# Fitting a minibinder to a YadA-like membrane anchor

A phenylalanine near the end of a target strand marks this site, meeting both the binder's first helix and the loop that follows it. The target is a trimeric autotransporter adhesin YadA-like C-terminal membrane anchor domain-containing protein from Enterobacteriaceae, and the sequence shown may be only one domain of it.

Target sequence: MNNNSNQQFKSLHDEVDNNRKQANAGISGAMAMAGLPQVQTNQHVMFSAGGATYNGESALAVGASVNFNANVIAKVSFSDDTANNMGASVGIGMGF

Starting minibinder, 87 residues: SNLTEALVEGLVIIIVLSRENGHSEESMRDAVRAVVEAYTTISGESEELGERIFNLLFKEFMRAFREGKSPEEAARILREAFEEALN

In silico complex, binder last:
Amino acid sequence: MNNNSNQQFKSLHDEVDNNRKQANAGISGAMAMAGLPQVQTNQHVMFSAGGATYNGESALAVGASVNFNANVIAKVSFSDDTANNMGASVGIGMGF
Amino acid sequence: SNLTEALVEGLVIIIVLSRENGHSEESMRDAVRAVVEAYTTISGESEELGERIFNLLFKEFMRAFREGKSPEEAARILREAFEEALN
Repeated sequence: MNNNSNQQFKSLHDEVDNNRKQANAGISGAMAMAGLPQVQTNQHVMFSAGGATYNGESALAVGASVNFNANVIAKVSFSDDTANNMGASVGIGMGF
Repeated sequence: SNLTEALVEGLVIIIVLSRENGHSEESMRDAVRAVVEAYTTISGESEELGERIFNLLFKEFMRAFREGKSPEEAARILREAFEEALN
């Protein structure tokens, strides 16, 4: 009885700790992608790289951004974090 | 995978915006190469596989662009080309 309950509590505790690690790593990946520089108006394409850390976890990101005209860009980015998860993002921007 | 879908979605956006802005094939090649290189860099794929991915994707990208494929059709075509490149 108590040994089974202790194993269930320990297993849940480990799962919560792993979930927290996974969440912090994912946040660092999002932060790394968010921090990537992007193409300037006098450039056609930019390859970018960056990194971030959050609550003990870290990530690296790379991306490509494309200038279509003075007001329109698109960006594709990818991340890899210290929990060995990968993320990706796509966006379009329009200036005025 | 999430990476595959982002790659495909990014290329479809480049098709649509390049049509709207009249970009050259050279400009589209540079854009596609940068996106594929970003993908292969993060995923750790070999340069040989990355070049095969680029060649197949750019070939089908230009075909979808020239034939006026809808974003939905272009996405399907590009996804299939990516999967073919992996084989």

That phenylalanine is Phe68. The binder lays helices 1 and 2 against a largely nonpolar set of target strands that also carries Phe47 and Phe78. Each trial makes one mutation in the parent, meaning the best design so far. All structures and outcomes here come from a structural model, so they are plausible predictions that no measurement has confirmed.

## Trial 1

What does isoleucine in place of Asp30 do to the binder?

It is predicted to be strongly deleterious, and the parent stays. Asp30, in helix 2, only grazes target His44 and Val45, yet with isoleucine the binder has no reliable placement. Such slight contacts do not explain the loss.

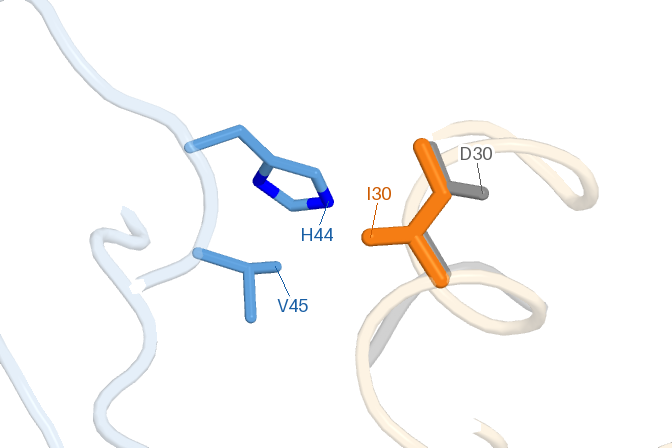
Isoleucine (orange) in place of Asp30 (gray), laid onto the parent's pose, with target His44 and Val45 (blue). Dashes in these pictures mark polar contacts in a single prediction; some don't hold up in repeat predictions, and the text doesn't count them.

## Trial 2

How does the binder fare with serine in place of Ala34?

The mutation is predicted to be highly deleterious and is dropped. Ala34, in helix 2, lies in light contact with target Val45, Phe47 and Ala64, while the serine variant cannot be positioned with confidence. A hydroxyl among these nonpolar side chains may give up water without finding a hydrogen-bond partner.

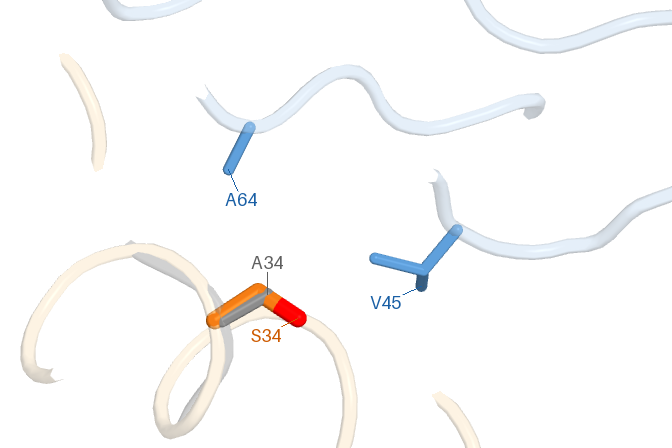
Serine in place of Ala34, overlaid on the parent's pose, with target Val45 and Ala64.

## Trial 3

What follows from aspartate in place of the binder's Glu9?

A strongly deleterious effect is predicted, so glutamate stays. Glu9, in helix 1, brushes target Val90, and with aspartate the arrangement of the complex is uncertain. Since the charge is unchanged, glutamate's extra reach or its greater preference for a helix may be what matters.

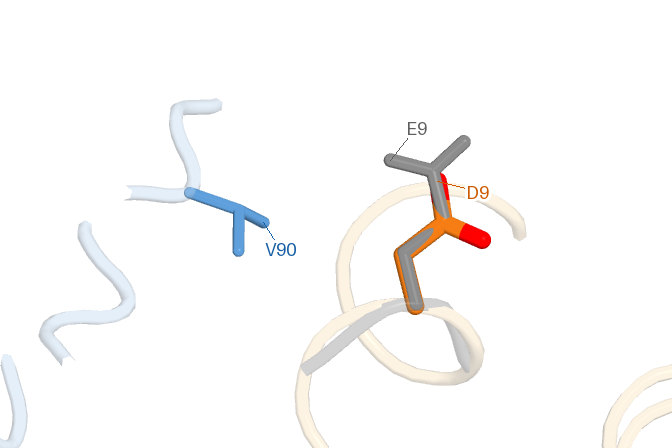
Aspartate in place of Glu9, overlaid on the parent's pose, with target Val90.

## Trial 4

What is the effect of arginine in place of the binder's Ser43?

It is predicted to be strongly beneficial, and this variant becomes the parent. Ser43, in helix 2, scarcely reaches target Met86, whereas arginine rests against it. The gain probably comes from arginine's long hydrocarbon stem, a suitable partner for the flexible, nonpolar methionine.

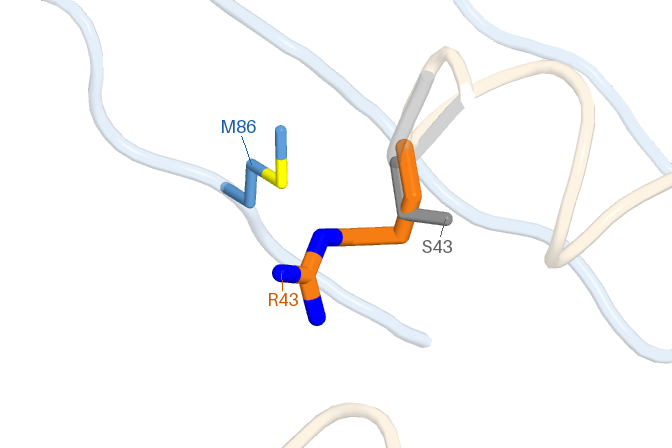
Arginine in place of Ser43, with target Met86.

## Trial 5

How does arginine in place of Ile42 affect the binder?

This mutation is predicted to be strongly deleterious and is not kept. Ile42, in helix 2, sits against target Phe78, Ser79 and Asp80. Arginine keeps those contacts, reaches Met86, and adds a hydrogen bond to the Ser79 backbone and a salt bridge with Asp80.

However, binder Arg43 loses target Met86, and binder Leu3 loses target Gly87. The new polar bonds apparently fail to repay the disturbed packing and the cost of drawing a charge out of water.

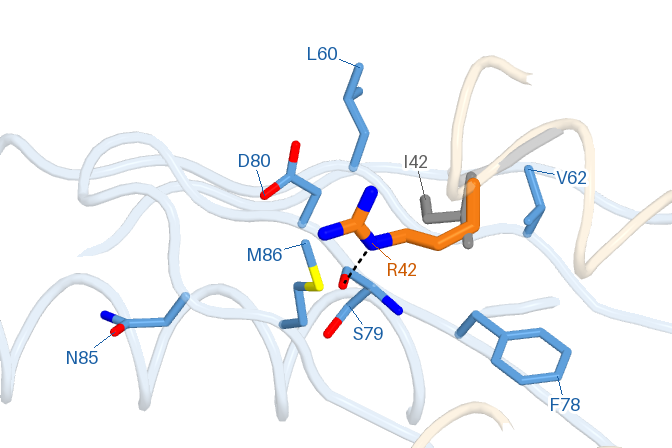
Arginine in place of Ile42, with target Val62, Phe78, Ser79, Asp80 and Met86.

## Trial 6

What happens with phenylalanine in place of the binder's Ala38?

The predicted effect is severely deleterious, and alanine remains. Ala38, in helix 2, nestles against target Val62, Gly63 and Phe78, but no dependable complex emerges with phenylalanine. Glycine lets a helix approach closely, which probably leaves too little room for a ring.

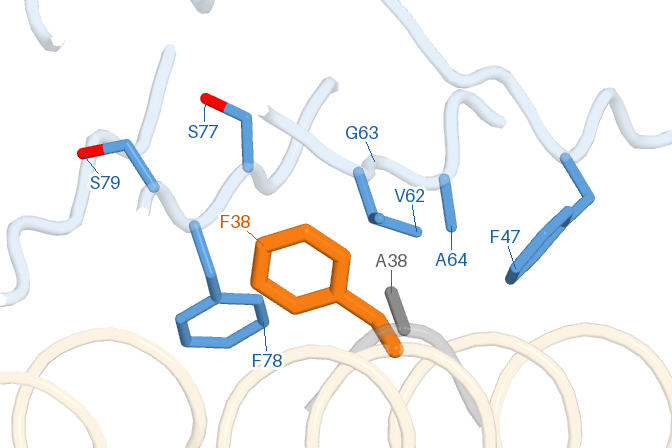
Phenylalanine in place of Ala38, overlaid on the parent's pose, with target Phe47, Val62, Gly63 and Phe78.

## Trial 7

How does the binder respond to arginine in place of Val35?

Arginine is predicted to be highly deleterious here, so the parent stands. Val35, in helix 2, meets target Val76, while the variant has no well-defined position on the target. A long, charged side chain is likely a poor substitute in this compact, nonpolar pairing.

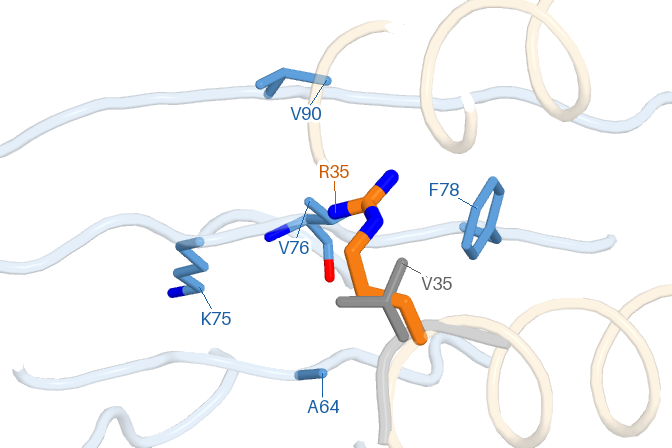
Arginine in place of Val35, overlaid on the parent's pose, with target Ala64, Val76, Phe78 and Val90.

## Trial 8

What comes of serine in place of the binder's Gly10?

It is predicted to be strongly deleterious, and glycine is retained. Gly10, in helix 1, just skims target Val76 and Val90, and serine leaves the binder's placement in doubt. Although glycine generally destabilizes helices, having no side chain may let this helix lie close to the valines.

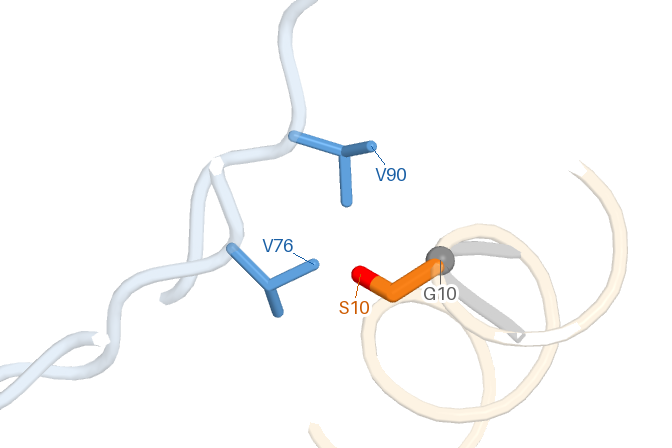
Serine in place of Gly10, overlaid on the parent's pose, with target Val76 and Val90.

## Trial 9

What does threonine in place of Ile14 mean for the binder?

The mutation is predicted to be very deleterious and is set aside. Ile14, in helix 1, leans on target Phe68. The variant adopts a different pose, with Thr14 faintly touching target Ile92 and Met94. The smaller, more polar side chain may be unable to hold the helix beside Phe68.

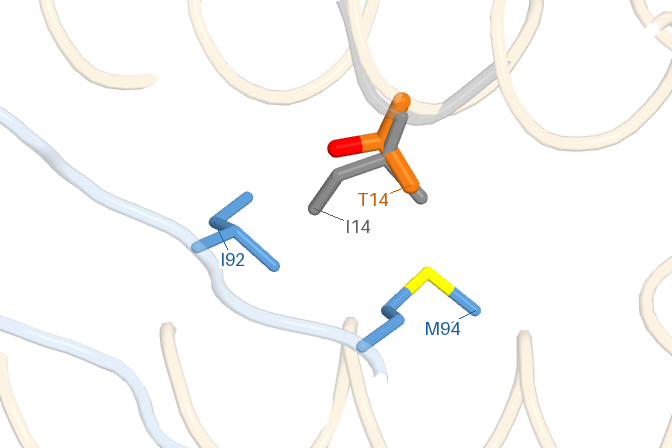
Threonine in place of Ile14, with the parent laid onto the new pose, beside target Ile92 and Met94.

## Trial 10

How does tryptophan in place of the binder's Ile13 turn out?

A strongly deleterious result is predicted, leaving the parent unchanged. Ile13, in helix 1, lies against target Ile92, but the tryptophan variant finds no convincing fit. Both side chains are hydrophobic, so the bulk or shape of the indole is the likelier problem.

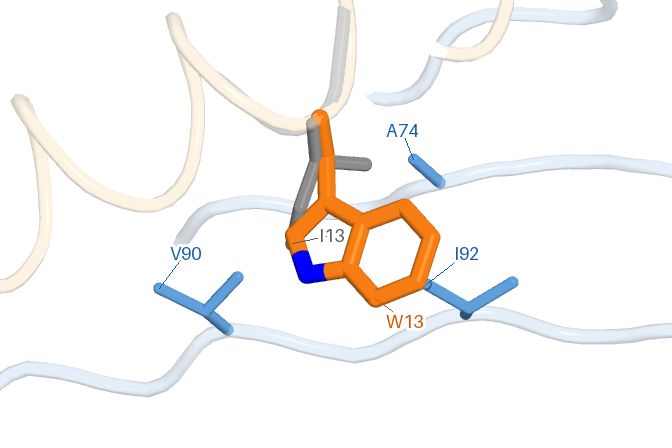
Tryptophan in place of Ile13, overlaid on the parent's pose, with target Ala74, Val90 and Ile92.

## Trial 11

What is expected of isoleucine in place of the binder's Ala38?

It is predicted to be severely deleterious and is discarded. Alanine's fit against target Val62, Gly63 and Phe78 gives way to an uncertain complex. Isoleucine is smaller than phenylalanine, but it branches next to the backbone and probably still crowds the strand.

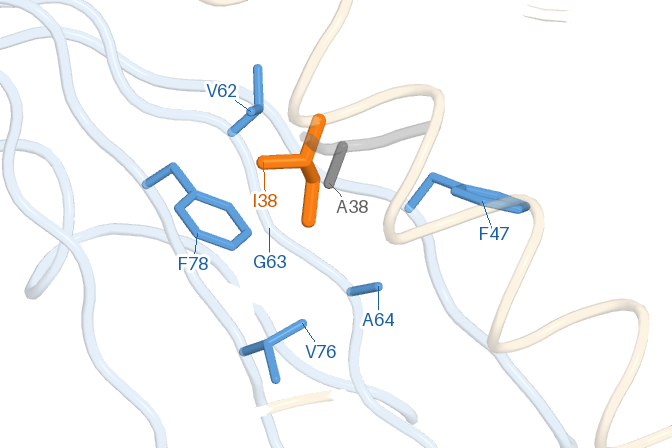
Isoleucine in place of Ala38, with target Phe47, Val62, Gly63 and Phe78.

## Trial 12

How does the binder do with phenylalanine in place of Ser27?

Phenylalanine is predicted to be beneficial, and it joins Arg43 in the new parent. Ser27, in helix 2, touches target His44 and hydrogen-bonds to it through the binder's backbone. The variant loses that bond but keeps the contact and extends to target Val66 and Phe68. Reaching this strand plausibly accounts for the gain.

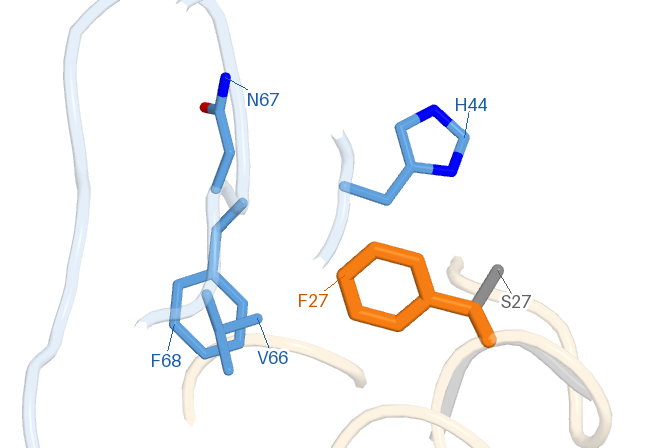
Phenylalanine in place of Ser27, with target His44, Val66, Asn67 and Phe68.

## Trial 13

What results from leucine in place of the binder's Ile13?

The mutation is predicted to be neutral, so the parent keeps isoleucine. Leucine gives up the packing against target Ile92 and only brushes target Val90. Taken with the tryptophan result, this suggests that moderate size matters more here than one particular contact.

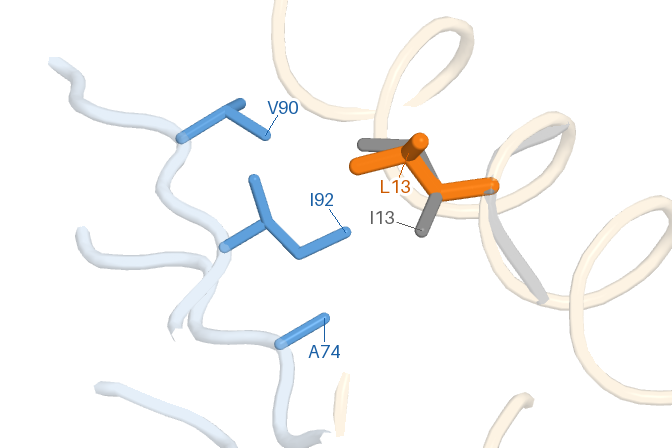
Leucine in place of Ile13, with target Ala74, Val90 and Ile92.

## Trial 14

Where does leucine in place of Ala38 leave the binder?

Leucine is predicted to be strongly deleterious and is not carried forward. In this parent, Ala38 contacts target Phe47, Val62, Gly63 and Phe78. Leucine trades Phe78 for target Ala64 and Val76, both of which binder Val35 loses, and binder Leu3 parts from target Gly87. As with phenylalanine and isoleucine, the likely cause is excess volume, here at a neighbor's expense.

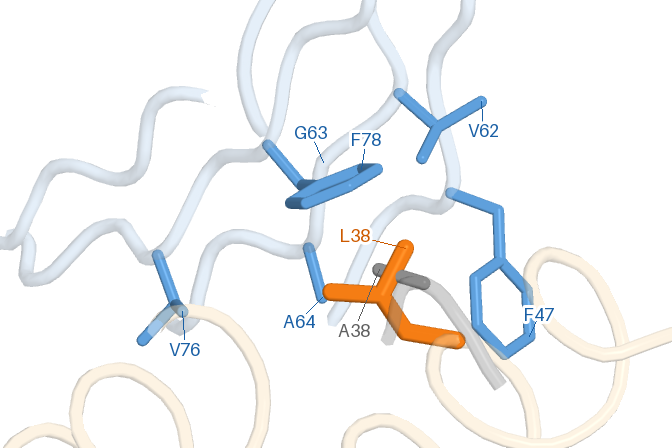
Leucine in place of Ala38, with target Phe47, Val62, Gly63, Ala64, Val76 and Phe78.

## Trial 15

What about leucine in place of the binder's Ala34?

The prediction is a highly deleterious effect, and alanine stays. Ala34 sits lightly against target Val45, Phe47 and Ala64, whereas the leucine variant cannot be placed reliably. Since serine also fares poorly, this position seems to need a side chain that is both small and nonpolar.

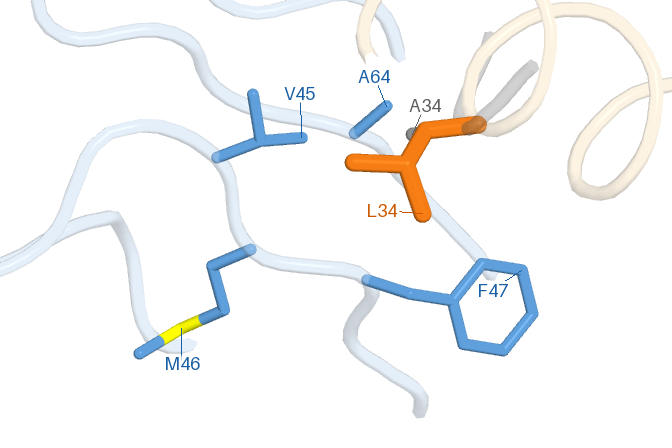
Leucine in place of Ala34, overlaid on the parent's pose, with target Val45, Met46, Phe47 and Ala64.

## Trial 16

How does glutamine in place of the binder's His23 compare with the parent?

It is predicted to be neutral, and histidine is retained. His23, in the loop between helices 1 and 2, rests on target Phe68 and hydrogen-bonds to its backbone. Glutamine loses the packing but preserves the bond, while binder Phe27 gains a contact with target Asn67. The shared hydrogen bond may be why either residue serves.

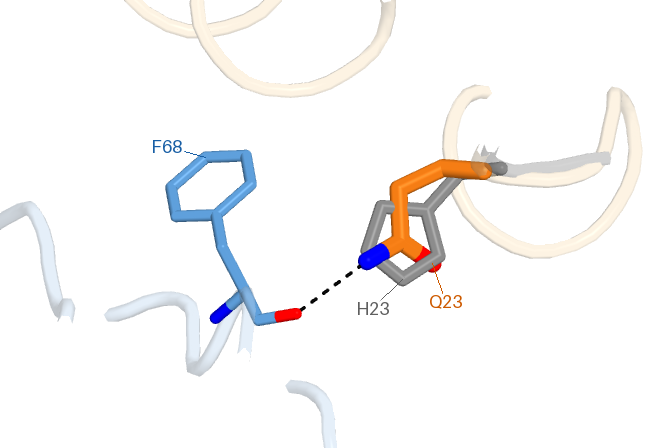
Glutamine in place of His23, with target Phe68.

## Trial 17

What is the outcome with arginine in place of the binder's Phe27?

A neutral effect is predicted, so phenylalanine remains. Arginine still touches target His44, but exchanges the packing against target Val66 and Phe68 for a hydrogen bond to the Asn67 backbone. Both long side chains reach a strand that serine does not, which may explain why such different chemistries do about equally well.

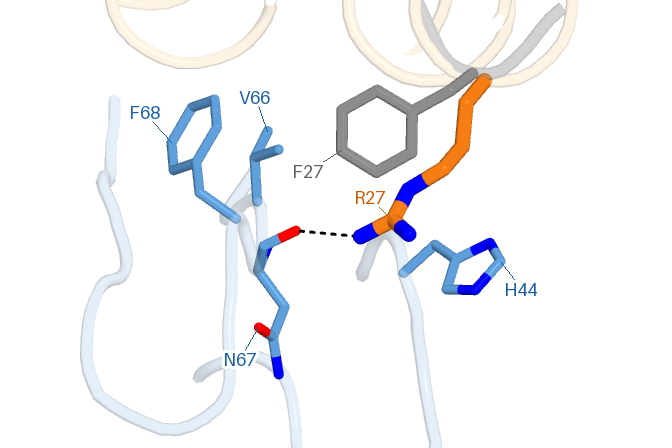
Arginine in place of Phe27, with target His44, Val66, Asn67 and Phe68.

## The resulting design

The best design carries phenylalanine in place of Ser27 and arginine in place of Ser43. Together they are predicted to be strongly beneficial relative to the start, and the interface is modelled with confidence.

Final sequence: SNLTEALVEGLVIIIVLSRENGHSEEFMRDAVRAVVEAYTTIRGESEELGERIFNLLFKEFMRAFREGKSPEEAARILREAFEEALN

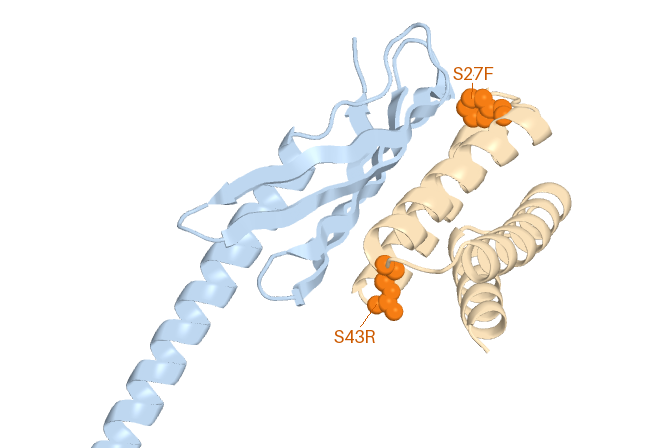
The whole final complex, with the target pale blue, the binder pale orange and the side chains that differ from the start as orange spheres.

## What this target wants from a binder

The predictions favor two helices lying close against the strands, with mostly nonpolar contacts. Binder Ile14, Leu17 and Phe27 gather around target Phe68, while binder Leu3, Ala38, Tyr39 and Ile42 surround target Phe78. Binder Val35 meets target Val76, and binder Thr41 meets target Phe47. Hydrogen bonds come from binder Asn21 and from histidine or glutamine at position 23.

Long side chains are favored toward the ends of the binder's helix 2: phenylalanine or arginine at 27, and arginine at 43. Elsewhere in the binder, the predictions prefer glycine at 10, alanine at 34 and 38, and isoleucine or leucine at 13. They also favor keeping Glu9 and Asp30, for less evident reasons.

They argue against extra bulk at binder positions 13, 34 and 38, a hydroxyl at 10, 14 or 34, and arginine at 35 or 42. On this surface a light contact need not mean spare room, and a new contact is best weighed against what its neighbors lose.